Biochemist: What surface does this 71-residue minibinder aim to cover?

The target is a Ppx/GppA phosphatase N-terminal domain-containing protein from a Bacillota bacterium: MDLQGPITMLDIGGGSTEIYTGTPEGQLLGGGSAQVGAVRMLERCGSCASSIEEEIERTLWPLVQETLGHHPANLVAVGGTATSLAAIIQNLDAYSDEAVTGVSFSLEEVRDSYAKLGRLSLKERRGLPSLQAGREDVIVPGAAILVKAAELLGFSRLYISAGDLLYGSLISSCINSS

The starting binder is: NRRRRRLERYREILEILESMSPEDFKAFFRRYVEENGADVSEEDIERRARFARDYLGVILQIFIRILERRQ

Folding the sequences together gives this model.
């Protein structure tokens, strides 16, 4: 894929979600942080899906509105929520950064995964081989943030990046080749 | 201190990435994927490697500028 137009990074954390937009040449156009995150949504709304989705939209909207002003063309999701969902959508036998880096999904695929996770109990989520321990209760509100952000930004497809192990492998490859 | 260390690491990674030809990065990316037992077609490796190279470079530059502005 050739990068055409602005790239928006979506980083979903436990307490906050960051959205930053830049050009293909690396110039930062803008962005910031919203007080919505996977853990924070559990604390505010519990497990009620409609309450979670309404709060996400309300809290994200000012940042989304700014981001739309940059005319975003590509959406890249980063962080533990995004990579966990990528592993789940692919039905991986175990999580690995290598299996999720550089993949893309339609918004429909992400919505379907969100719906399926929402129907599972915590015990059933623990049985998912690609879901890391400690993410069982936050993965559903995290998925809701991803879906709602992509919807509000008008994307039908998004890309996934898992950063740190790829970076470490890249550095190691250069050191070992000498 | 933590912010400074991240900036230094991102700059180092960007320098390594900029020193690699697209072919060098694809070879690295193939090893990266294959070391985890993935059975991925050559066409998928080509597509994913090209995206990862372009995306990594752009996102690193954006992060560098964010961290520089906060110093």
């Amino acid at each position: 894929m050739d990068l055409q137009g602005p790239i928006t990074m979506l980083d979903i954390g436990g307490g906050s979600t960051e959205i930053y937009t830049g050009t293909p040449e690396g110039q930062l156009l803008g962005g910031g942080s919203a007080q919505v995150g996977a853990v924070r949504m559990l604390e505010r709304c519990g497990s009620c899906a409609s309450s979670i989705e309404e709060e996400i939209e309300r809290t994200l909207w000012p940042l989304v509105q700014e981001t739309l002003g940059h005319h975003p063309a590509n959406l890249v999701a980063v962080g533990g929520t995004a990579t966990s969902l990528a592993a789940i959508i692919q039905n991986l036998d175990a999580y690995s950064d290598e299996a999720v880096t550089g993949v893309s999904f339609s918004l429909e695929e992400v919505r379907d995964s969100y719906a399926k996770l929402g129907r599972l109990s915590l015990k059933e989520r623990r049985g998912l081989p690609s879901l890391q321990a400690g993410r069982e209760d936050v993965i559903v509100p995290g998925a809701a943030i991803l879906v709602k952000a992509a919807e509000l930004l008008g994307f039908s497809r998004l890309y996934i990046s898992a950063g740190d192990l790829l970076y470490g492998s890249l550095i190691s490859s250069c050191i070992n080749s000498s | 201190n933590r912010r400074r260390r991240r900036l230094e690491r991102y700059r180092e990674i960007l320098e390594i990435l900029e020193s690699m030809s697209p072919e060098d990065f694809k070879a690295f990316f193939r090893r990266y994927v294959e070391e985890n037992g993935a059975d991925v077609s050559e066409e998928d490796i080509e597509r994913r490697a090209r995206f990862a190279r372009d995306y990594l470079g752009v996102i690193l530059q954006i992060f560098i500028r964010i961290l520089e502005r906060r110093q």

Structural biologist: A patch of strands, helices and loops, mixing hydrophobic and polar side chains. Every structure and outcome here is computed, not measured. The starting binder, our first reference, has no reliable placement on the target.

Biochemist: Can I order Arg48Gln without worrying about losing binding?

Structural biologist: No, predicted binding drops. Binder helix 3 loses a positive charge, but neither version docks convincingly, so contacts can't explain it.

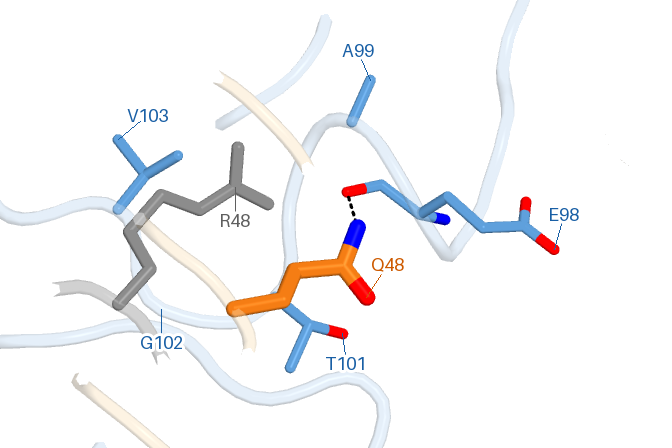
Arg48Gln, old side chain gray and new orange, with target Glu98, Thr101 and Gly102 in blue. The close-ups each come from a single predicted structure, whose polar contacts are dashed; a bond that most other predictions lack is treated as absent in the text.

Biochemist: Would you keep a mutant with Glu12Gln, Ile13Met, Arg47Ala and Ile66His?

Structural biologist: Drop it; modelled binding suffers. There is still no trustworthy pose, and no single replacement can be blamed.

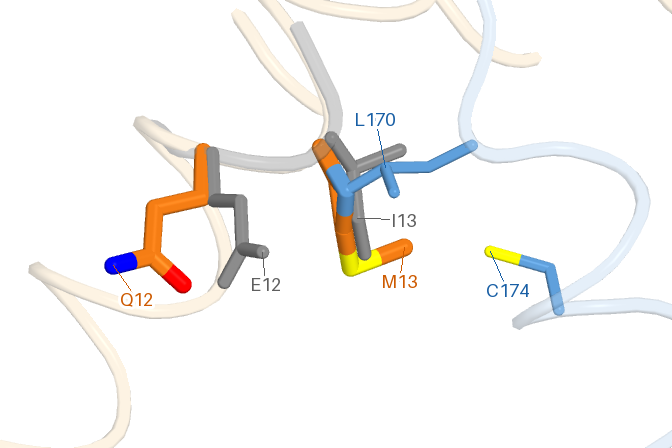
Ile13Met and Glu12Gln near target Leu170 and Cys174, with the old binder laid onto the new pose.

Biochemist: Would Ile13Ala make the binder better?

Structural biologist: Yes, the prediction is far better. The binder now has a defined pose, with Ala13 in helix 1 against target Ile171. A small side chain may let that helix settle closer. This becomes the reference.

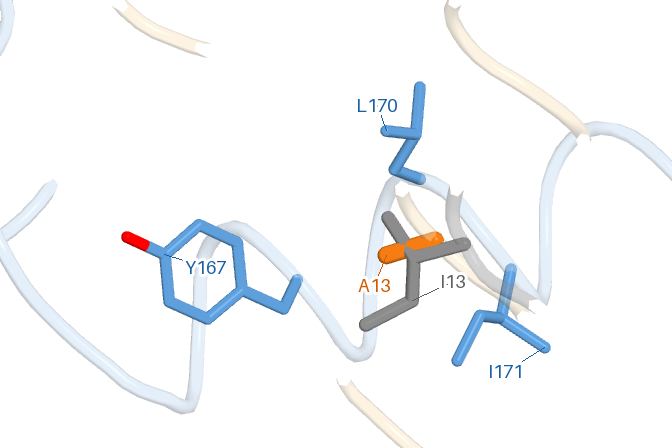
Ile13Ala with target Tyr167, Leu170 and Ile171.

Biochemist: If we add Arg9Phe, Phe51Thr, Ala52Met and Asp54Ser, should we expect improvement?

Structural biologist: Yes, improvement is expected. Binder Arg9 only grazes target Gly168 and Ile171, whereas Phe9 lies against both, plus Asp164 and Tyr167. In helix 3, Thr51 adds a hydrogen bond to the target's Met1 backbone, Met52 reaches target Thr101 and Gly102, and Ser54 removes a negative charge beside target Asp2. Any of these might outweigh the hydrogen bonds that binder Tyr32 and Tyr55 lose. All four enter the reference.

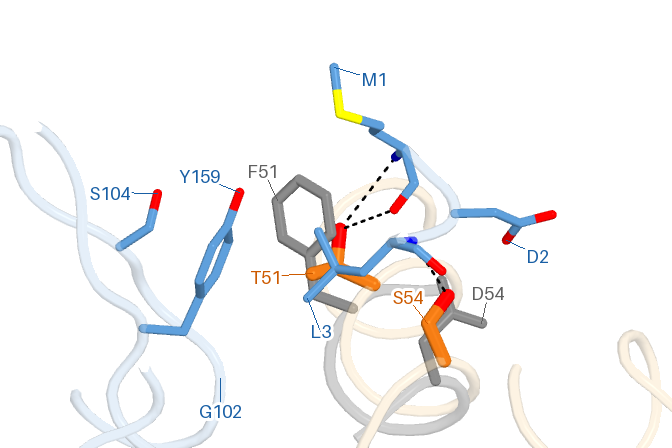
Asp54Ser and Phe51Thr with target Met1, Asp2, Leu3 and Tyr159.

Biochemist: Is binding worse or better with Ile59Glu?

Structural biologist: Worse, by prediction. Ile59 in helix 3 rests on target Met9 and Val76. Glutamate loses Val76 and hydrogen-bonds to target Ser161 and Tyr167, which probably doesn't repay burying a charge.

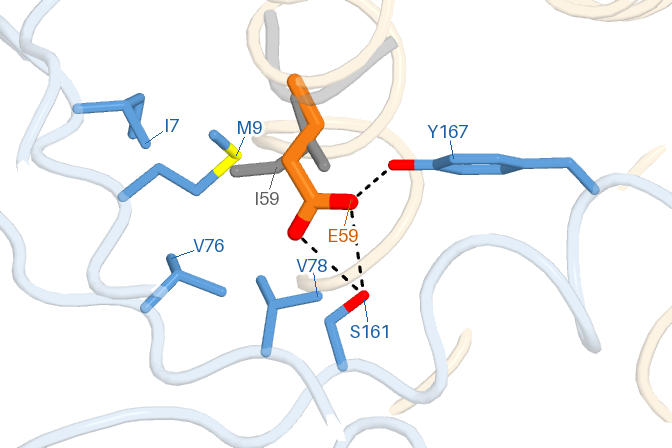
Ile59Glu with target Met9, Val76, Ser161 and Tyr167.

Biochemist: Suppose I introduce Ala13Ile, Ser54Phe, Phe63Ser and Arg65Tyr. What happens?

Structural biologist: Computed binding falls sharply. Binder position 54 loses its hydrogen bond to the target's Leu3 backbone, and position 63 leaves target Met9, although Tyr65 gains target Tyr20. Ile13 keeps alanine's partners, but it undoes a helpful replacement, and nearby Phe9 loses target Asp164 and Gly168. The causes can't be separated.

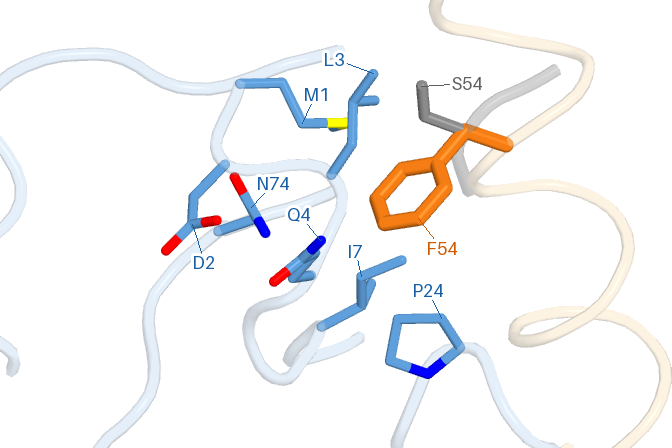
Ser54Phe with target Met1, Leu3, Ile7 and Pro24.

Biochemist: Can I safely order Asn36Ser?

Structural biologist: Yes, predicted binding holds steady. Either side chain, on helix 2, touches target Glu98. The reference keeps asparagine.

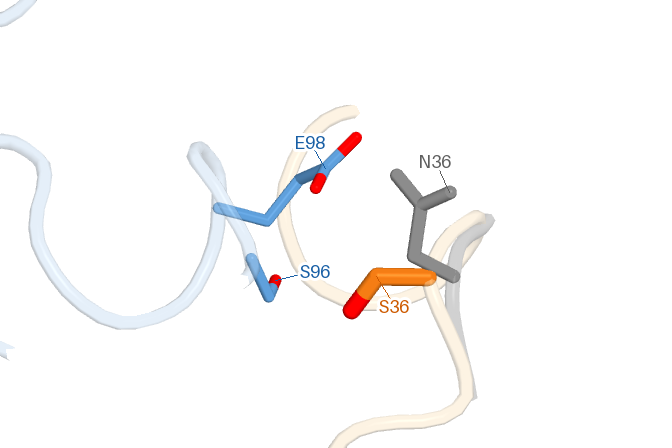
Asn36Ser with target Ser96 and Glu98.

Biochemist: Would you keep or drop Glu12Arg, Phe28Tyr, Tyr55Leu and Leu56Tyr together?

Structural biologist: Drop them; modelled binding suffers badly. Leucine lacks the hydroxyl with which binder Tyr55 bonds to the target's Ile160 backbone, and it also loses target Ser161. That may contribute, but binder positions 28 and 56 also change, both placing tyrosines beside target Leu166. Arg12 stays on target Ile171.

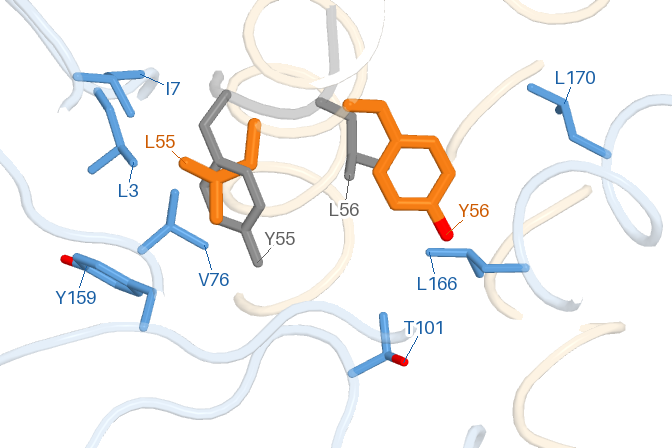
Tyr55Leu and Leu56Tyr with target Leu3, Val76, Tyr159 and Leu166.

Biochemist: Would Phe9Tyr, Phe28Met, Ala38Ser and Ile66Leu make a better binder?

Structural biologist: Probably not; the prediction is far worse. Binder Tyr9 gives up target Asp164 while bonding to the Gly168 backbone. Met28 and Leu66 keep their predecessors' partners, and Ser38 stays off the interface. With scattered gains and losses elsewhere, contacts don't readily explain so large a drop.

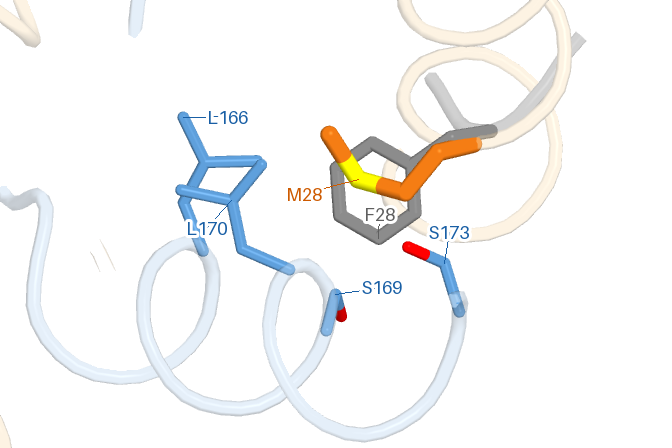
Phe28Met with target Leu166, Ser169, Leu170 and Ser173.

Biochemist: Should we expect improvement from Phe28Trp alone?

Structural biologist: No, expect a decline. Phe28 in helix 2 fits against target Leu166, Ser169, Leu170 and Ser173. Tryptophan keeps only the leucines, and binder Phe29 loses Leu166, suggesting that the larger ring disturbs the fit.

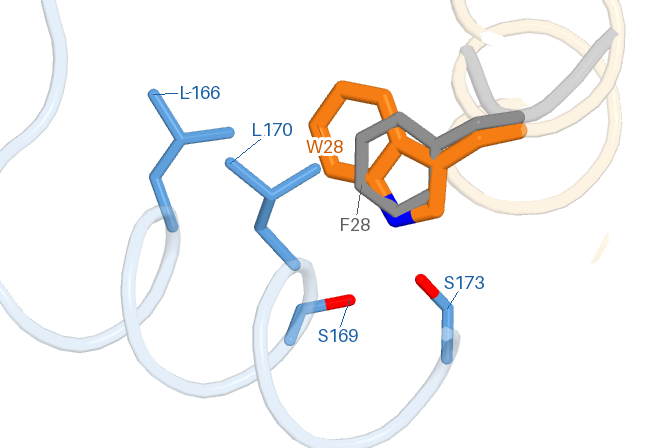
Phe28Trp with target Leu166, Ser169, Leu170 and Ser173.

Biochemist: Is binding better or worse with Ile66Val?

Structural biologist: Neither; it is predicted to be about the same. Late in helix 3, the shorter valine still reaches target Tyr20. The reference stands.

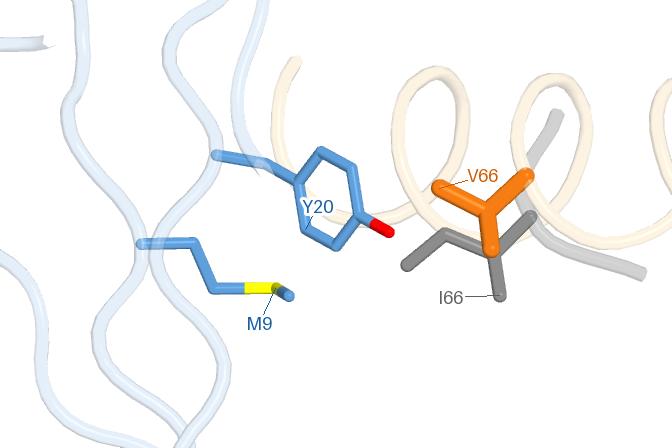
Ile66Val with target Met9 and Tyr20.

Biochemist: What happens if I introduce Arg65Lys?

Structural biologist: Computed binding stays put. Lysine, in helix 3, retains target Leu28 and adds a hydrogen bond to the Gly26 backbone, while binder Arg6 loses its salt bridge with target Asp164. It isn't carried forward.

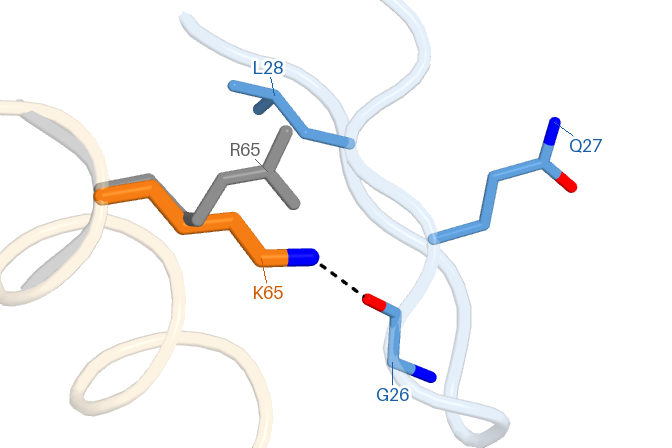
Arg65Lys with target Gly26, Gln27 and Leu28.

Biochemist: Can I order Ala38Gly without losing binding?

Structural biologist: Yes, binding is expected to hold. Neither residue in this binder loop touches the target consistently. Binder Arg6 again loses its salt bridge at no evident cost. The reference keeps alanine.

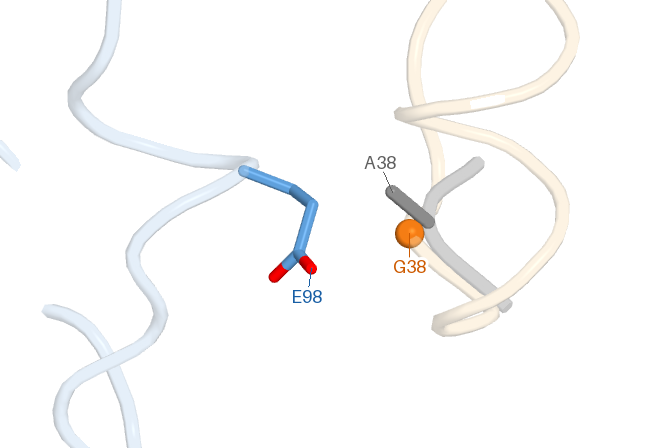
Ala38Gly with target Glu98.

Biochemist: Would you keep Arg69Met?

Structural biologist: Either way; modelled binding hardly shifts. Near the end of helix 3, both side chains merely brush target Tyr20 and Leu28. Arginine stays.

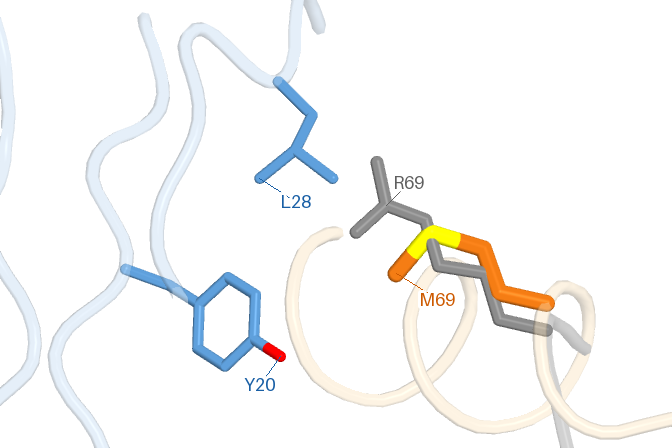
Arg69Met with target Tyr20 and Leu28.

Biochemist: Would Glu18Asp, Phe28Trp, Arg50Ala and Ile59Asp improve the binder?

Structural biologist: Probably not; it looks far worse in the prediction. Asp59 leaves target Met9 and Val76 for Tyr167, Ala50 nearly lets go of target Met1 and Asp2, and binder Tyr55 loses its bond to target Ile160. Trp28 bonds to target Ser173 but is unfavorable alone, and Asp18 makes no lasting contact. Charge at position 59 is again a plausible contributor.

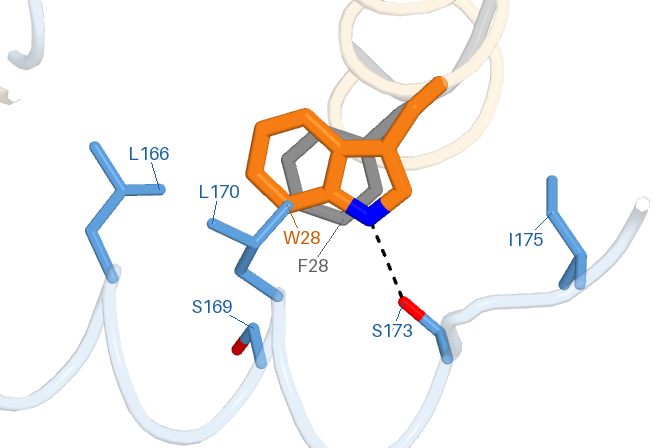
Phe28Trp with target Leu166, Ser169, Leu170, Ser173 and Ile175.

Biochemist: If we introduce Arg6Gly, Ile16Glu, Phe28Tyr and Ile66Gln, should the binder improve?

Structural biologist: No, expect a steep decline, with no dependable pose left. In the reference, Ile16 in helix 1 covers target Leo170, that is, the leucine Phe28 also touches, along with Ile171 and Cys174. Glutamate probably suits that hydrophobic patch poorly, but all four replacements alter contact residues, so none is singled out.

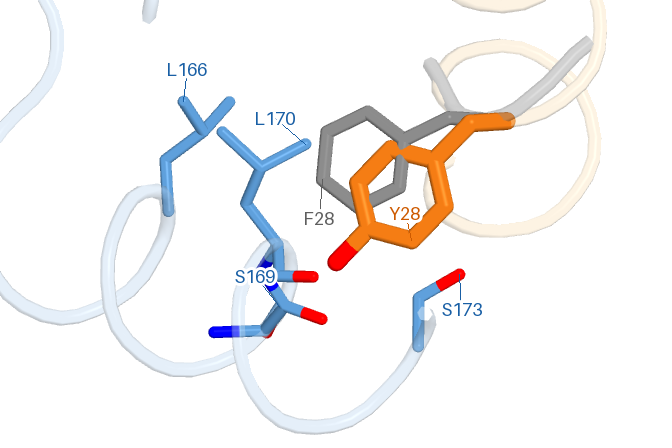
Phe28Tyr laid onto the reference's pose, with target Leu166, Ser169, Leu170 and Ser173.

Biochemist: Which design comes out best?

Structural biologist: The one carrying Arg9Phe, Ile13Ala, Phe51Thr, Ala52Met and Asp54Ser. It is predicted to bind far better than the start, with a confidently modelled interface.

Its sequence is: NRRRRRLEFYREALEILESMSPEDFKAFFRRYVEENGADVSEEDIERRARTMRSYLGVILQIFIRILERRQ

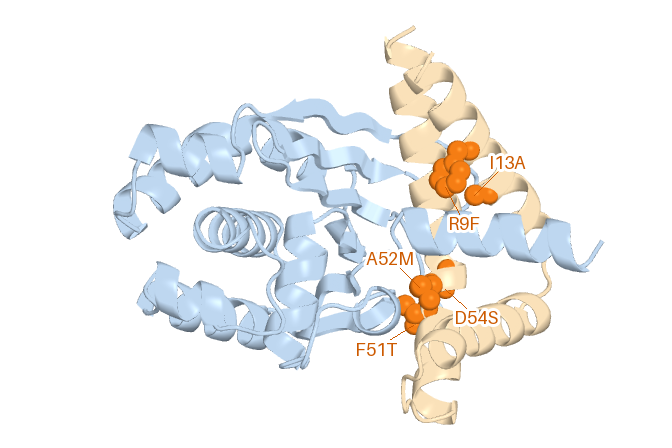
The final complex, target pale blue and binder pale orange, with side chains that differ from the start as orange spheres.

Biochemist: So what does this target want from a binder?

Structural biologist: The predictions favor close hydrophobic packing along the target helix bearing Leu166, Tyr167, Leo170's neighbour Ile171, and Leu170 itself. The binder supplies Phe9, Ile16, Phe28 and a small Ala13, the only replacement that helps on its own in these comparisons.

Over the target's strands, they favor nonpolar binder Ile59, beside a Tyr55 that both packs and bonds to backbone. Near the target's N-terminus, small neutral hydrogen bonders, Thr51 and Ser54, appear suitable, though they arrive together with Phe9 and Met52. Binder Arg48 seems worth keeping: in the final model it bonds to the backbone of target Glu98 and Thr101.

Binder positions 36, 38, 65, 66 and 69 tolerate the single replacements tried. The predictions discourage bulk at 13, tryptophan at 28 and negative charge at 59, and, less certainly, acids at 16 and 54 or losing the rings at 28, 55 and 63.